# A helical minibinder against the bacillithiol system protein YtxJ

## The site and the starting interface

This site on YtxJ, a bacillithiol system protein from Bacillales, posed a problem of mixed chemistry. A small nonpolar patch lay beside loops rich in hydroxyl groups, histidines and charges of both signs. A binder covering such a surface has to replace the hydrogen bonds that those groups would otherwise make with water.

Target sequence: MKKIHSIDQFKELASSEESFFFLKHSLTCPISAAAYQEFEGFVNNGNAKGYYLAVQDSRELSSHIAETFNVRHESPQAFFIQNGKPVWHASHSKISEESLQSQL

Starting minibinder, 75 residues: SNMTLPELIRLLERAIRIYVTARSIMLGRLEALGDDQSEEARELRANIQEDMRINERNFKEDVAEIFQGMREVLQ

Predicted starting complex, target first:
Amino acid sequence: MKKIHSIDQFKELASSEESFFFLKHSLTCPISAAAYQEFEGFVNNGNAKGYYLAVQDSRELSSHIAETFNVRHESPQAFFIQNGKPVWHASHSKISEESLQSQL
Amino acid sequence: SNMTLPELIRLLERAIRIYVTARSIMLGRLEALGDDQSEEARELRANIQEDMRINERNFKEDVAEIFQGMREVLQ
């Protein structure tokens, strides 16, 4: 699972990957730490490509995603992105290996 | 996907437990920082407080959604 930092990296992913999962992770939130482990486990099982940002490290990218997708910022917050568009999102306790798997 | 009343009750219990546990941890971290005036402590305090505000908003919305589901089942 790969960390990204910049808007340019995200735009490259959205244009080069047909579909992928993306996680907004907060370094200071216990709920986000649990969601990160769920997300990492799901991605490591090899069923899908997954990427994440840490909000504290990538505030501009975090804001860009909220504005571009018109989805209010949460952390943790997961997206399933197809052809550059958010087809599913979930936040907090709704992020689990089960909910991620159900998108496939 | 219609949820049953027992499923909605379990969802509410989980939401409360997760929120209360996370809030307790974050409040403990704020208390341990105390009035430390270092830039590191000020930034950490601000990040924790922001996360707490977002978590509370999300929790209130989750609870409202669960209660609405319960009302629909009980009609």
């Amino acid at each position: 699972m790969k960390k990204i930092h910049s808007i340019d990296q995200f735009k490259e992913l959205a244009s080069s990957e047909e579909s992928f999962f993306f996680l907004k992770h907060s370094l200071t939130c216990p709920i986000s730490a649990a969601a990160y482990q769920e997300f990492e486990g799901f991605v490591n099982n090899g069923n899908a490509k997954g990427y994440y940002l840490a909000v504290q490290d990538s505030r501009e990218l975090s804001s860009h995603i909220a504005e571009t997708f018109n989805v209010r910022h949460e952390s943790p917050q997961a997206f399933f992105i197809q052809n550059g568009k958010p087809v599913w999102h979930a936040s907090h306790s709704k992020i689990s290996e089960e909910s991620l798997q159900s998108q496939l | 996907s219609n949820m049953t009343l027992p499923e909605l009750i379990r969802l509410l219990e989980r939401a409360i437990r997760i929120y209360v546990t996370a809030r307790s941890i974050m409040l403990g971290r704020l208390e341990a920082l105390g009035d430390d005036q270092s830039e590191e402590a000020r930034e950490l305090r601000a990040n924790i407080q922001e996360d707490m505000r977002i978590n509370e908003r999300n929790f209130k919305e989750d609870v409202a959604e669960i209660f609405q589901g319960m009302r629909e089942v009980l009609q």

All structures and outcomes described here were computed, and none was measured in the laboratory.

On binder helix 1, I18, A22, I25 and M26 covered the patch formed by target P30 and I31. Helix 2 ran along the polar loops, from binder N47 beside target T28 and R59 to binder D62 and E65 beside target K94. Each variant was made from the current lead, initially this design, and compared with it.

## The face of helix 2 and positions away from the target

The variant E50D+R57L had much weaker predicted binding. Binder R57 had formed a salt bridge with target E74, hydrogen-bonded to the backbone of target H73 and rested against target R72 despite their like charges. Binder E50 had only grazed target R59. The variant could not be placed reliably. Leucine cannot make arginine's polar contacts, but this pair alone did not separate the two mutations.

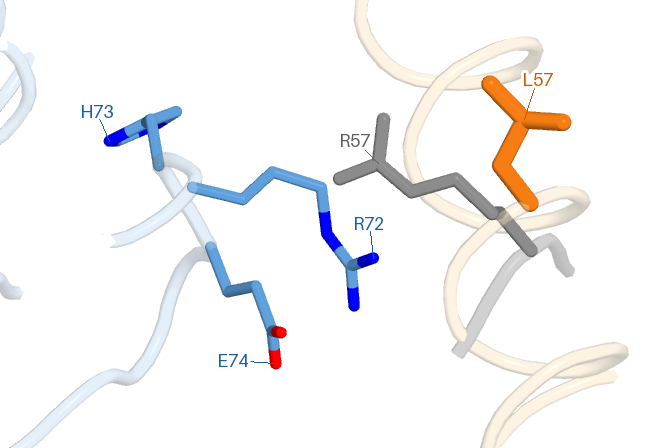
Binder mutation R57L beside target R72, H73 and E74, with the old side chain in gray, the new one in orange and target residues in blue. Throughout, dashed lines are the polar contacts of just the one model drawn; the text counts only contacts that most of the models share.

With V20I, predicted binding was essentially unchanged, and the mutation was not kept. Neither side chain made a lasting target contact from this helix 1 position, so the added carbon presumably had nothing to engage.

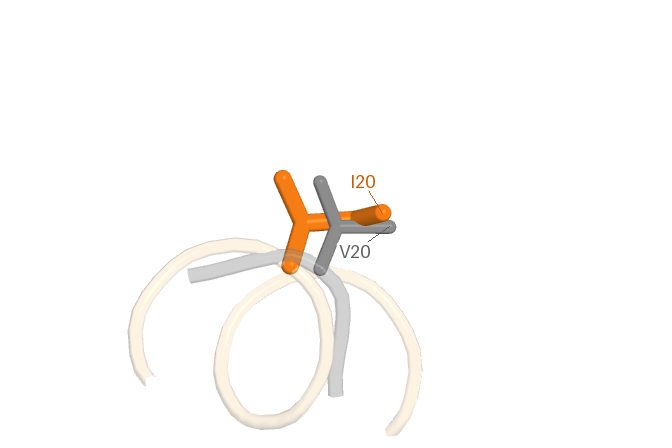
Binder mutation V20I, with no target residue near enough to be drawn.

N47T weakened predicted binding. The asparagine had lain against target T28 and hydrogen-bonded to target R59, whereas the variant had no dependable placement. Threonine is shorter and branches near the backbone, so it may have fallen short of the arginine.

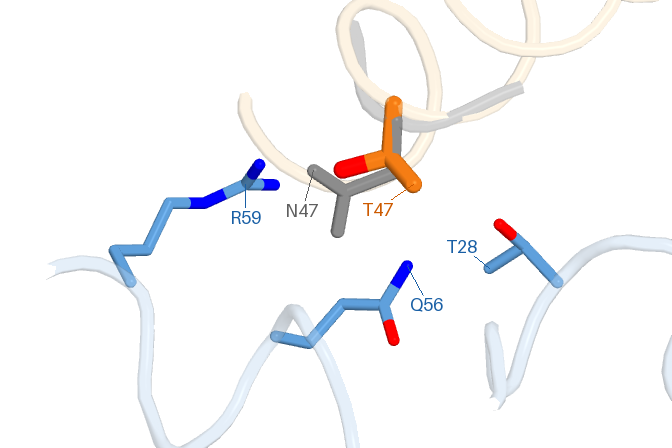
Binder mutation N47T, overlaid on the earlier design's pose, with target T28, Q56 and R59.

Predicted binding was much weaker for M3E+I54Q, and its bound position was uncertain. Binder M3, in a loop, had made no persistent contact, while I54 on helix 2 had packed against target E74. Losing that nonpolar packing was the likelier cause, although neither mutation was tried alone.

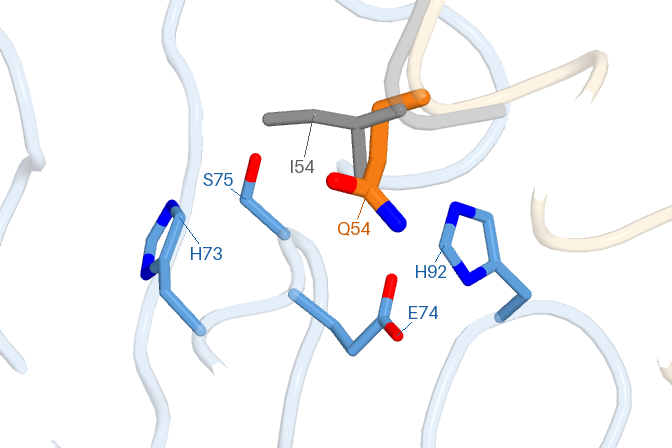
Binder mutation I54Q, overlaid on the earlier design's pose, with target H73, E74, S75 and H92.

The charge reversal R57E made predicted binding much weaker. No reliable complex emerged, but in the original arrangement glutamate would have faced target E74 with a like charge. Its side chain also could not donate arginine's hydrogen bond to the backbone of target H73.

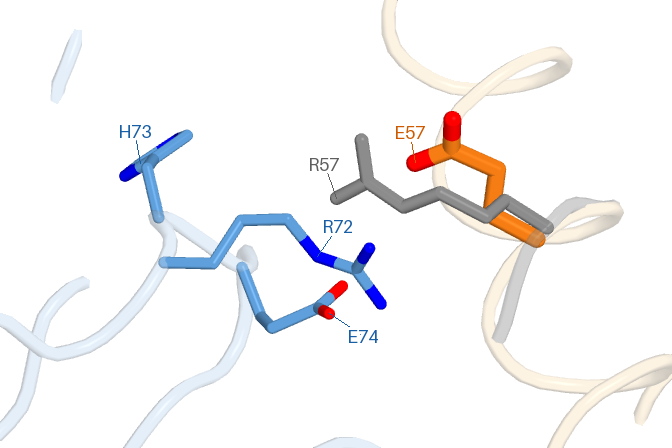
Binder mutation R57E, overlaid on the earlier design's pose, with target R72, H73 and E74.

## The edge facing target T28 and R59

E50D alone gave weaker predicted binding and no well-defined complex. The glutamate's marginal contact with target R59 did not readily explain this. The loss was smaller than for E50D+R57L, suggesting that R57L had added harm of its own.

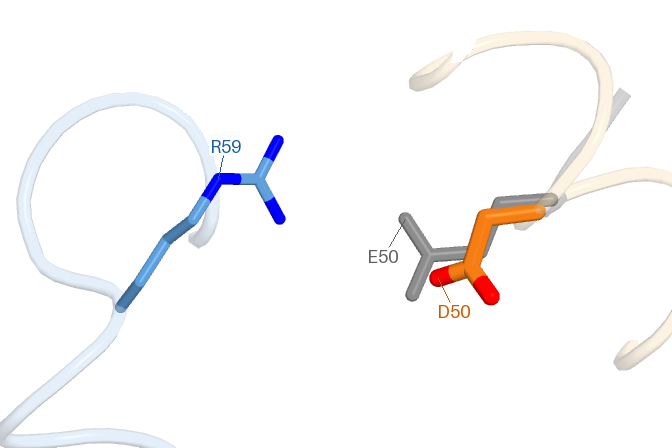
Binder mutation E50D beside target R59.

For L44K, predicted binding was much weaker. This helix 2 leucine had only brushed target T28, and the lysine variant could not be positioned with confidence. The contacts offered little explanation, though the leucine may have supported the binder's own helical packing.

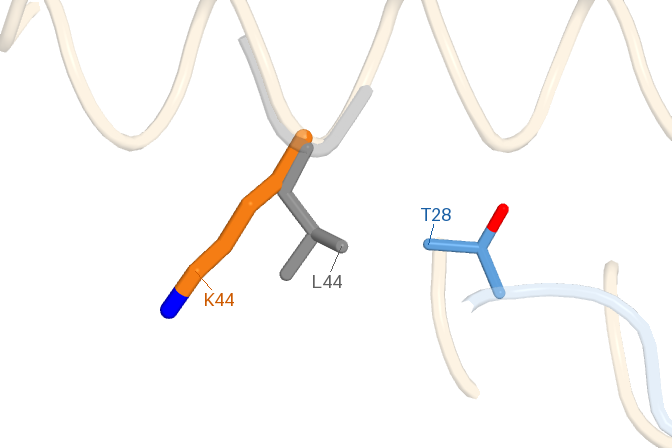
Binder mutation L44K, overlaid on the earlier design's pose, with target T28.

L44F+E50L greatly weakened predicted binding. The original residues had made only glancing contacts, with target T28 and R59 respectively, and the new contacts could not be established. Added bulk at binder position 44 or lost charge at position 50 could have contributed. The starting design remained the current lead.

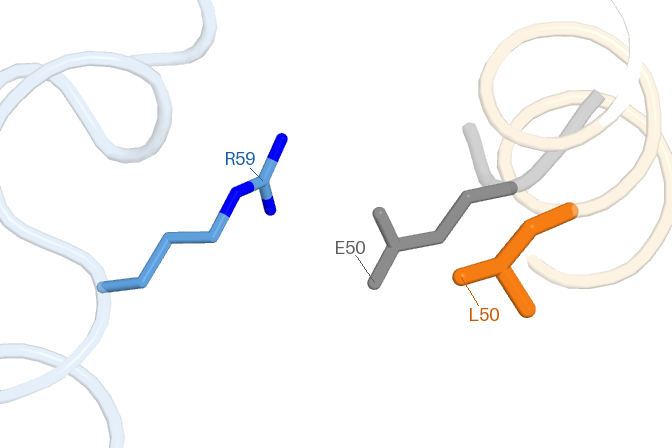
Binder mutation E50L beside target R59.

N47D strengthened predicted binding and became the current lead. Aspartate preserved the packing against target T28 and turned the hydrogen bond with target R59 into a salt bridge. Unlike threonine, it kept asparagine's shape and reach, which probably let the added charge meet the arginine with little rearrangement.

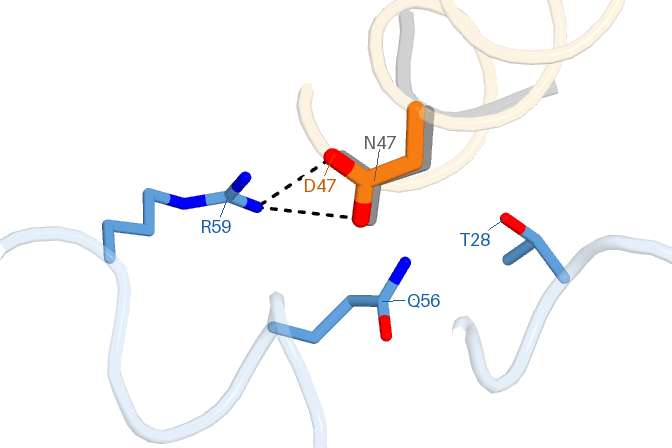
Binder mutation N47D with target T28, Q56 and R59.

## Charged positions along the helices

R57Y, made on the N47D background, left predicted binding much weaker, with no trustworthy placement. Tyrosine offers a broad packing surface and a hydroxyl group, but these apparently could not replace a flexible, positively charged partner for target H73 and E74.

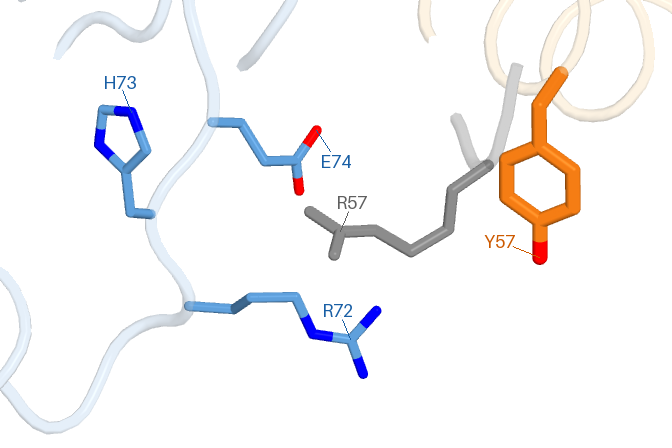
Binder mutation R57Y with target R72, H73 and E74.

Predicted binding was stronger with E13R+D62E, and both mutations were carried forward. Binder position 13, on helix 1, had no stable target contact before or after. At position 62, a salt bridge to target K94 gave way to a faint contact with target S93. These contacts did not explain the gain, and neither mutation could be credited separately.

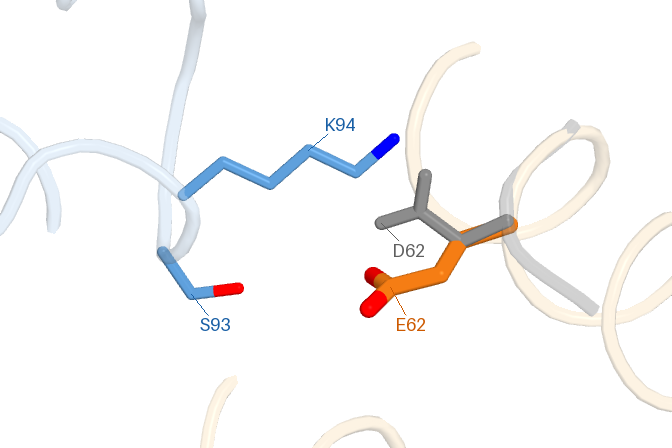
Binder mutation D62E with target S93 and K94.

R57D produced much weaker predicted binding. Aspartate kept none of arginine's contacts with target R72, H73 and E74, probably because it was both short and negative. A new hydrogen bond from binder N58 to target E74 evidently did not compensate.

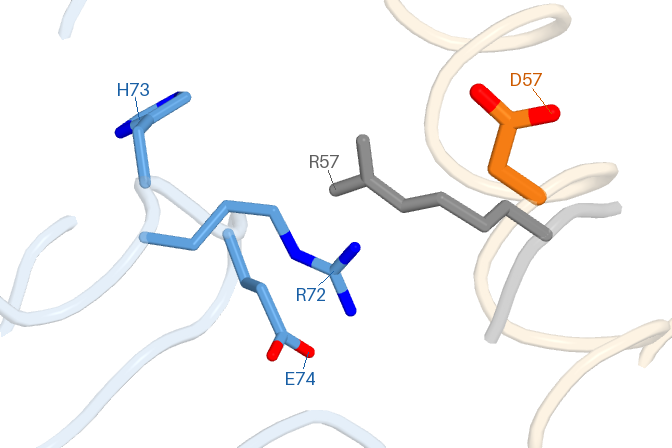
Binder mutation R57D with target R72, H73 and E74.

With R57Q, predicted binding was again much weaker. Glutamine only skimmed target R72, and both the salt bridge and the backbone hydrogen bond disappeared. The loss came even though binder E61 no longer sat close to the like charge of target E74. Because glutamine is neutral, repulsion alone seemed unlikely to explain the acidic replacements at position 57.

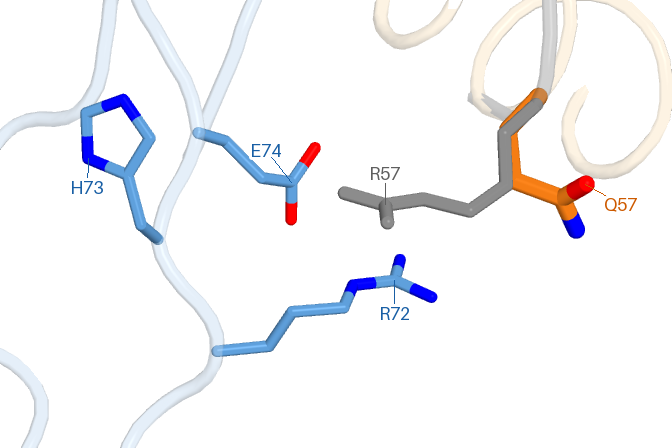
Binder mutation R57Q with target R72, H73 and E74.

E43Q gave stronger predicted binding and joined the current lead. The glutamate on helix 2 had made no consistent target contact, and glutamine just reached target R59, too lightly to explain the gain. Removing a negative charge one turn from binder D47 may have eased repulsion within the helix.

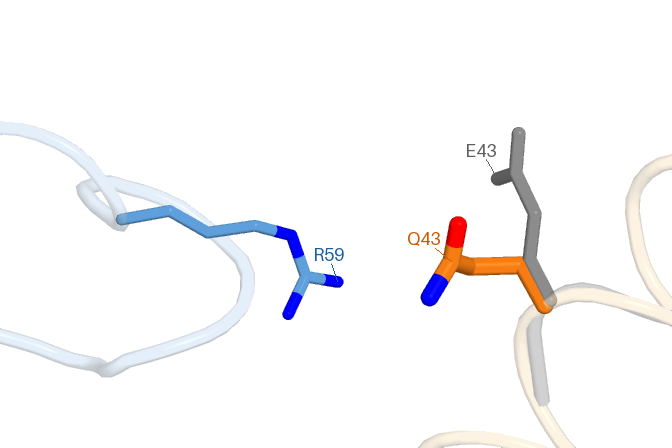
Binder mutation E43Q beside target R59.

The variant R57A+E65M showed much weaker predicted binding. Alanine lost the contacts with target R72, H73 and E74, while methionine reduced the salt bridge with target K94 to a slight touch. Binder N58 gained a hydrogen bond to target E74. Earlier variants made R57A a plausible cause, but the share due to E65M was unresolved.

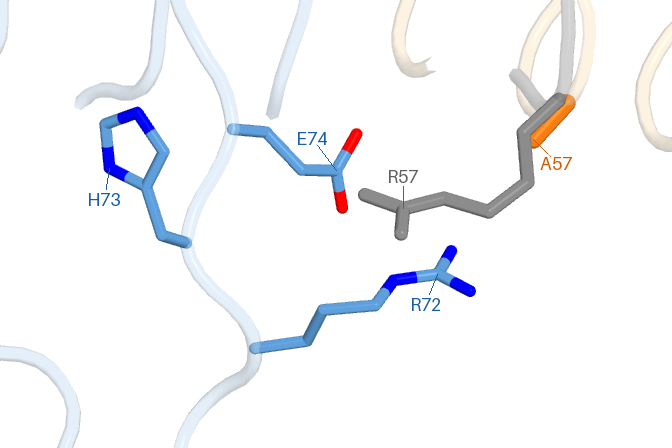
Binder mutation R57A with target R72, H73 and E74.

## Helix 1 at the nonpolar patch

A22I made predicted binding much weaker. Like alanine, isoleucine sat against target P30 and I31, but binder N55 lost its hydrogen bond to target H92 and binder N58 gained one to target E74. The larger, branched side chain may have shifted the binder enough to disturb contacts on the other helix.

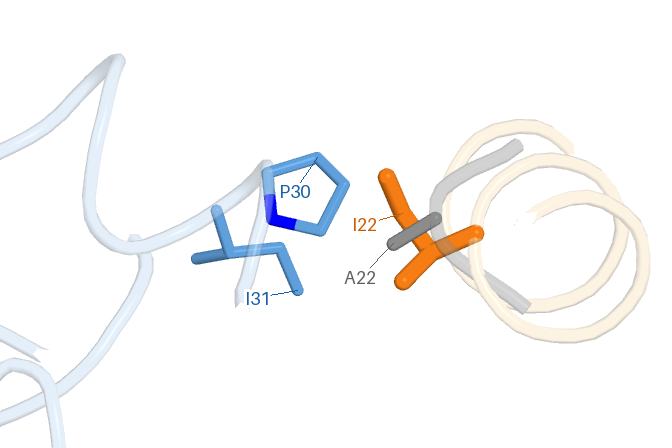
Binder mutation A22I with target P30 and I31.

## The whole interface

The best design carried E13R+E43Q+N47D+D62E. Its predicted binding was much stronger than that of the starting design, and its interface was modelled with confidence.

Final sequence: SNMTLPELIRLLRRAIRIYVTARSIMLGRLEALGDDQSEEARQLRADIQEDMRINERNFKEEVAEIFQGMREVLQ

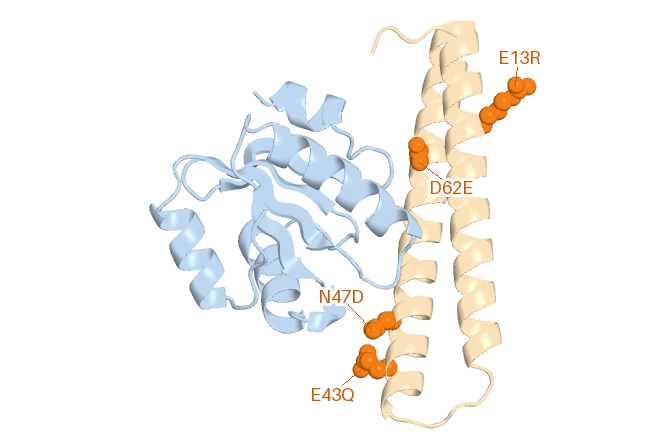
The final complex, with the target in pale blue, the binder in pale orange and side chains that differ from the start as orange spheres.

The predictions favored nonpolar side chains at binder positions 18, 22, 25 and 26 over target P30 and I31, with alanine preferred to isoleucine at 22. On helix 2, they favored aspartate at 47 opposite target R59 and, most consistently, arginine at 57 opposite target H73 and E74. Nonpolar packing by binder I54 probably helped too.

Several polar contacts were present throughout the successive leads, although their binder residues were never varied. Binder R29 bonded to the backbone of target T28, and binder D51 to target S26, T28 and the C29 backbone. Binder N55 and N58 bonded to target H92, and binder E61 paired with target R72. Binder E65, changed only alongside R57A, paired with target K94.

At the binder's periphery, the predictions favored Q43, L44, E50 and the combination of R13 with E62. They argued against replacing R57, adding bulk at 22, placing lysine at 44 or threonine at 47, and shortening E50.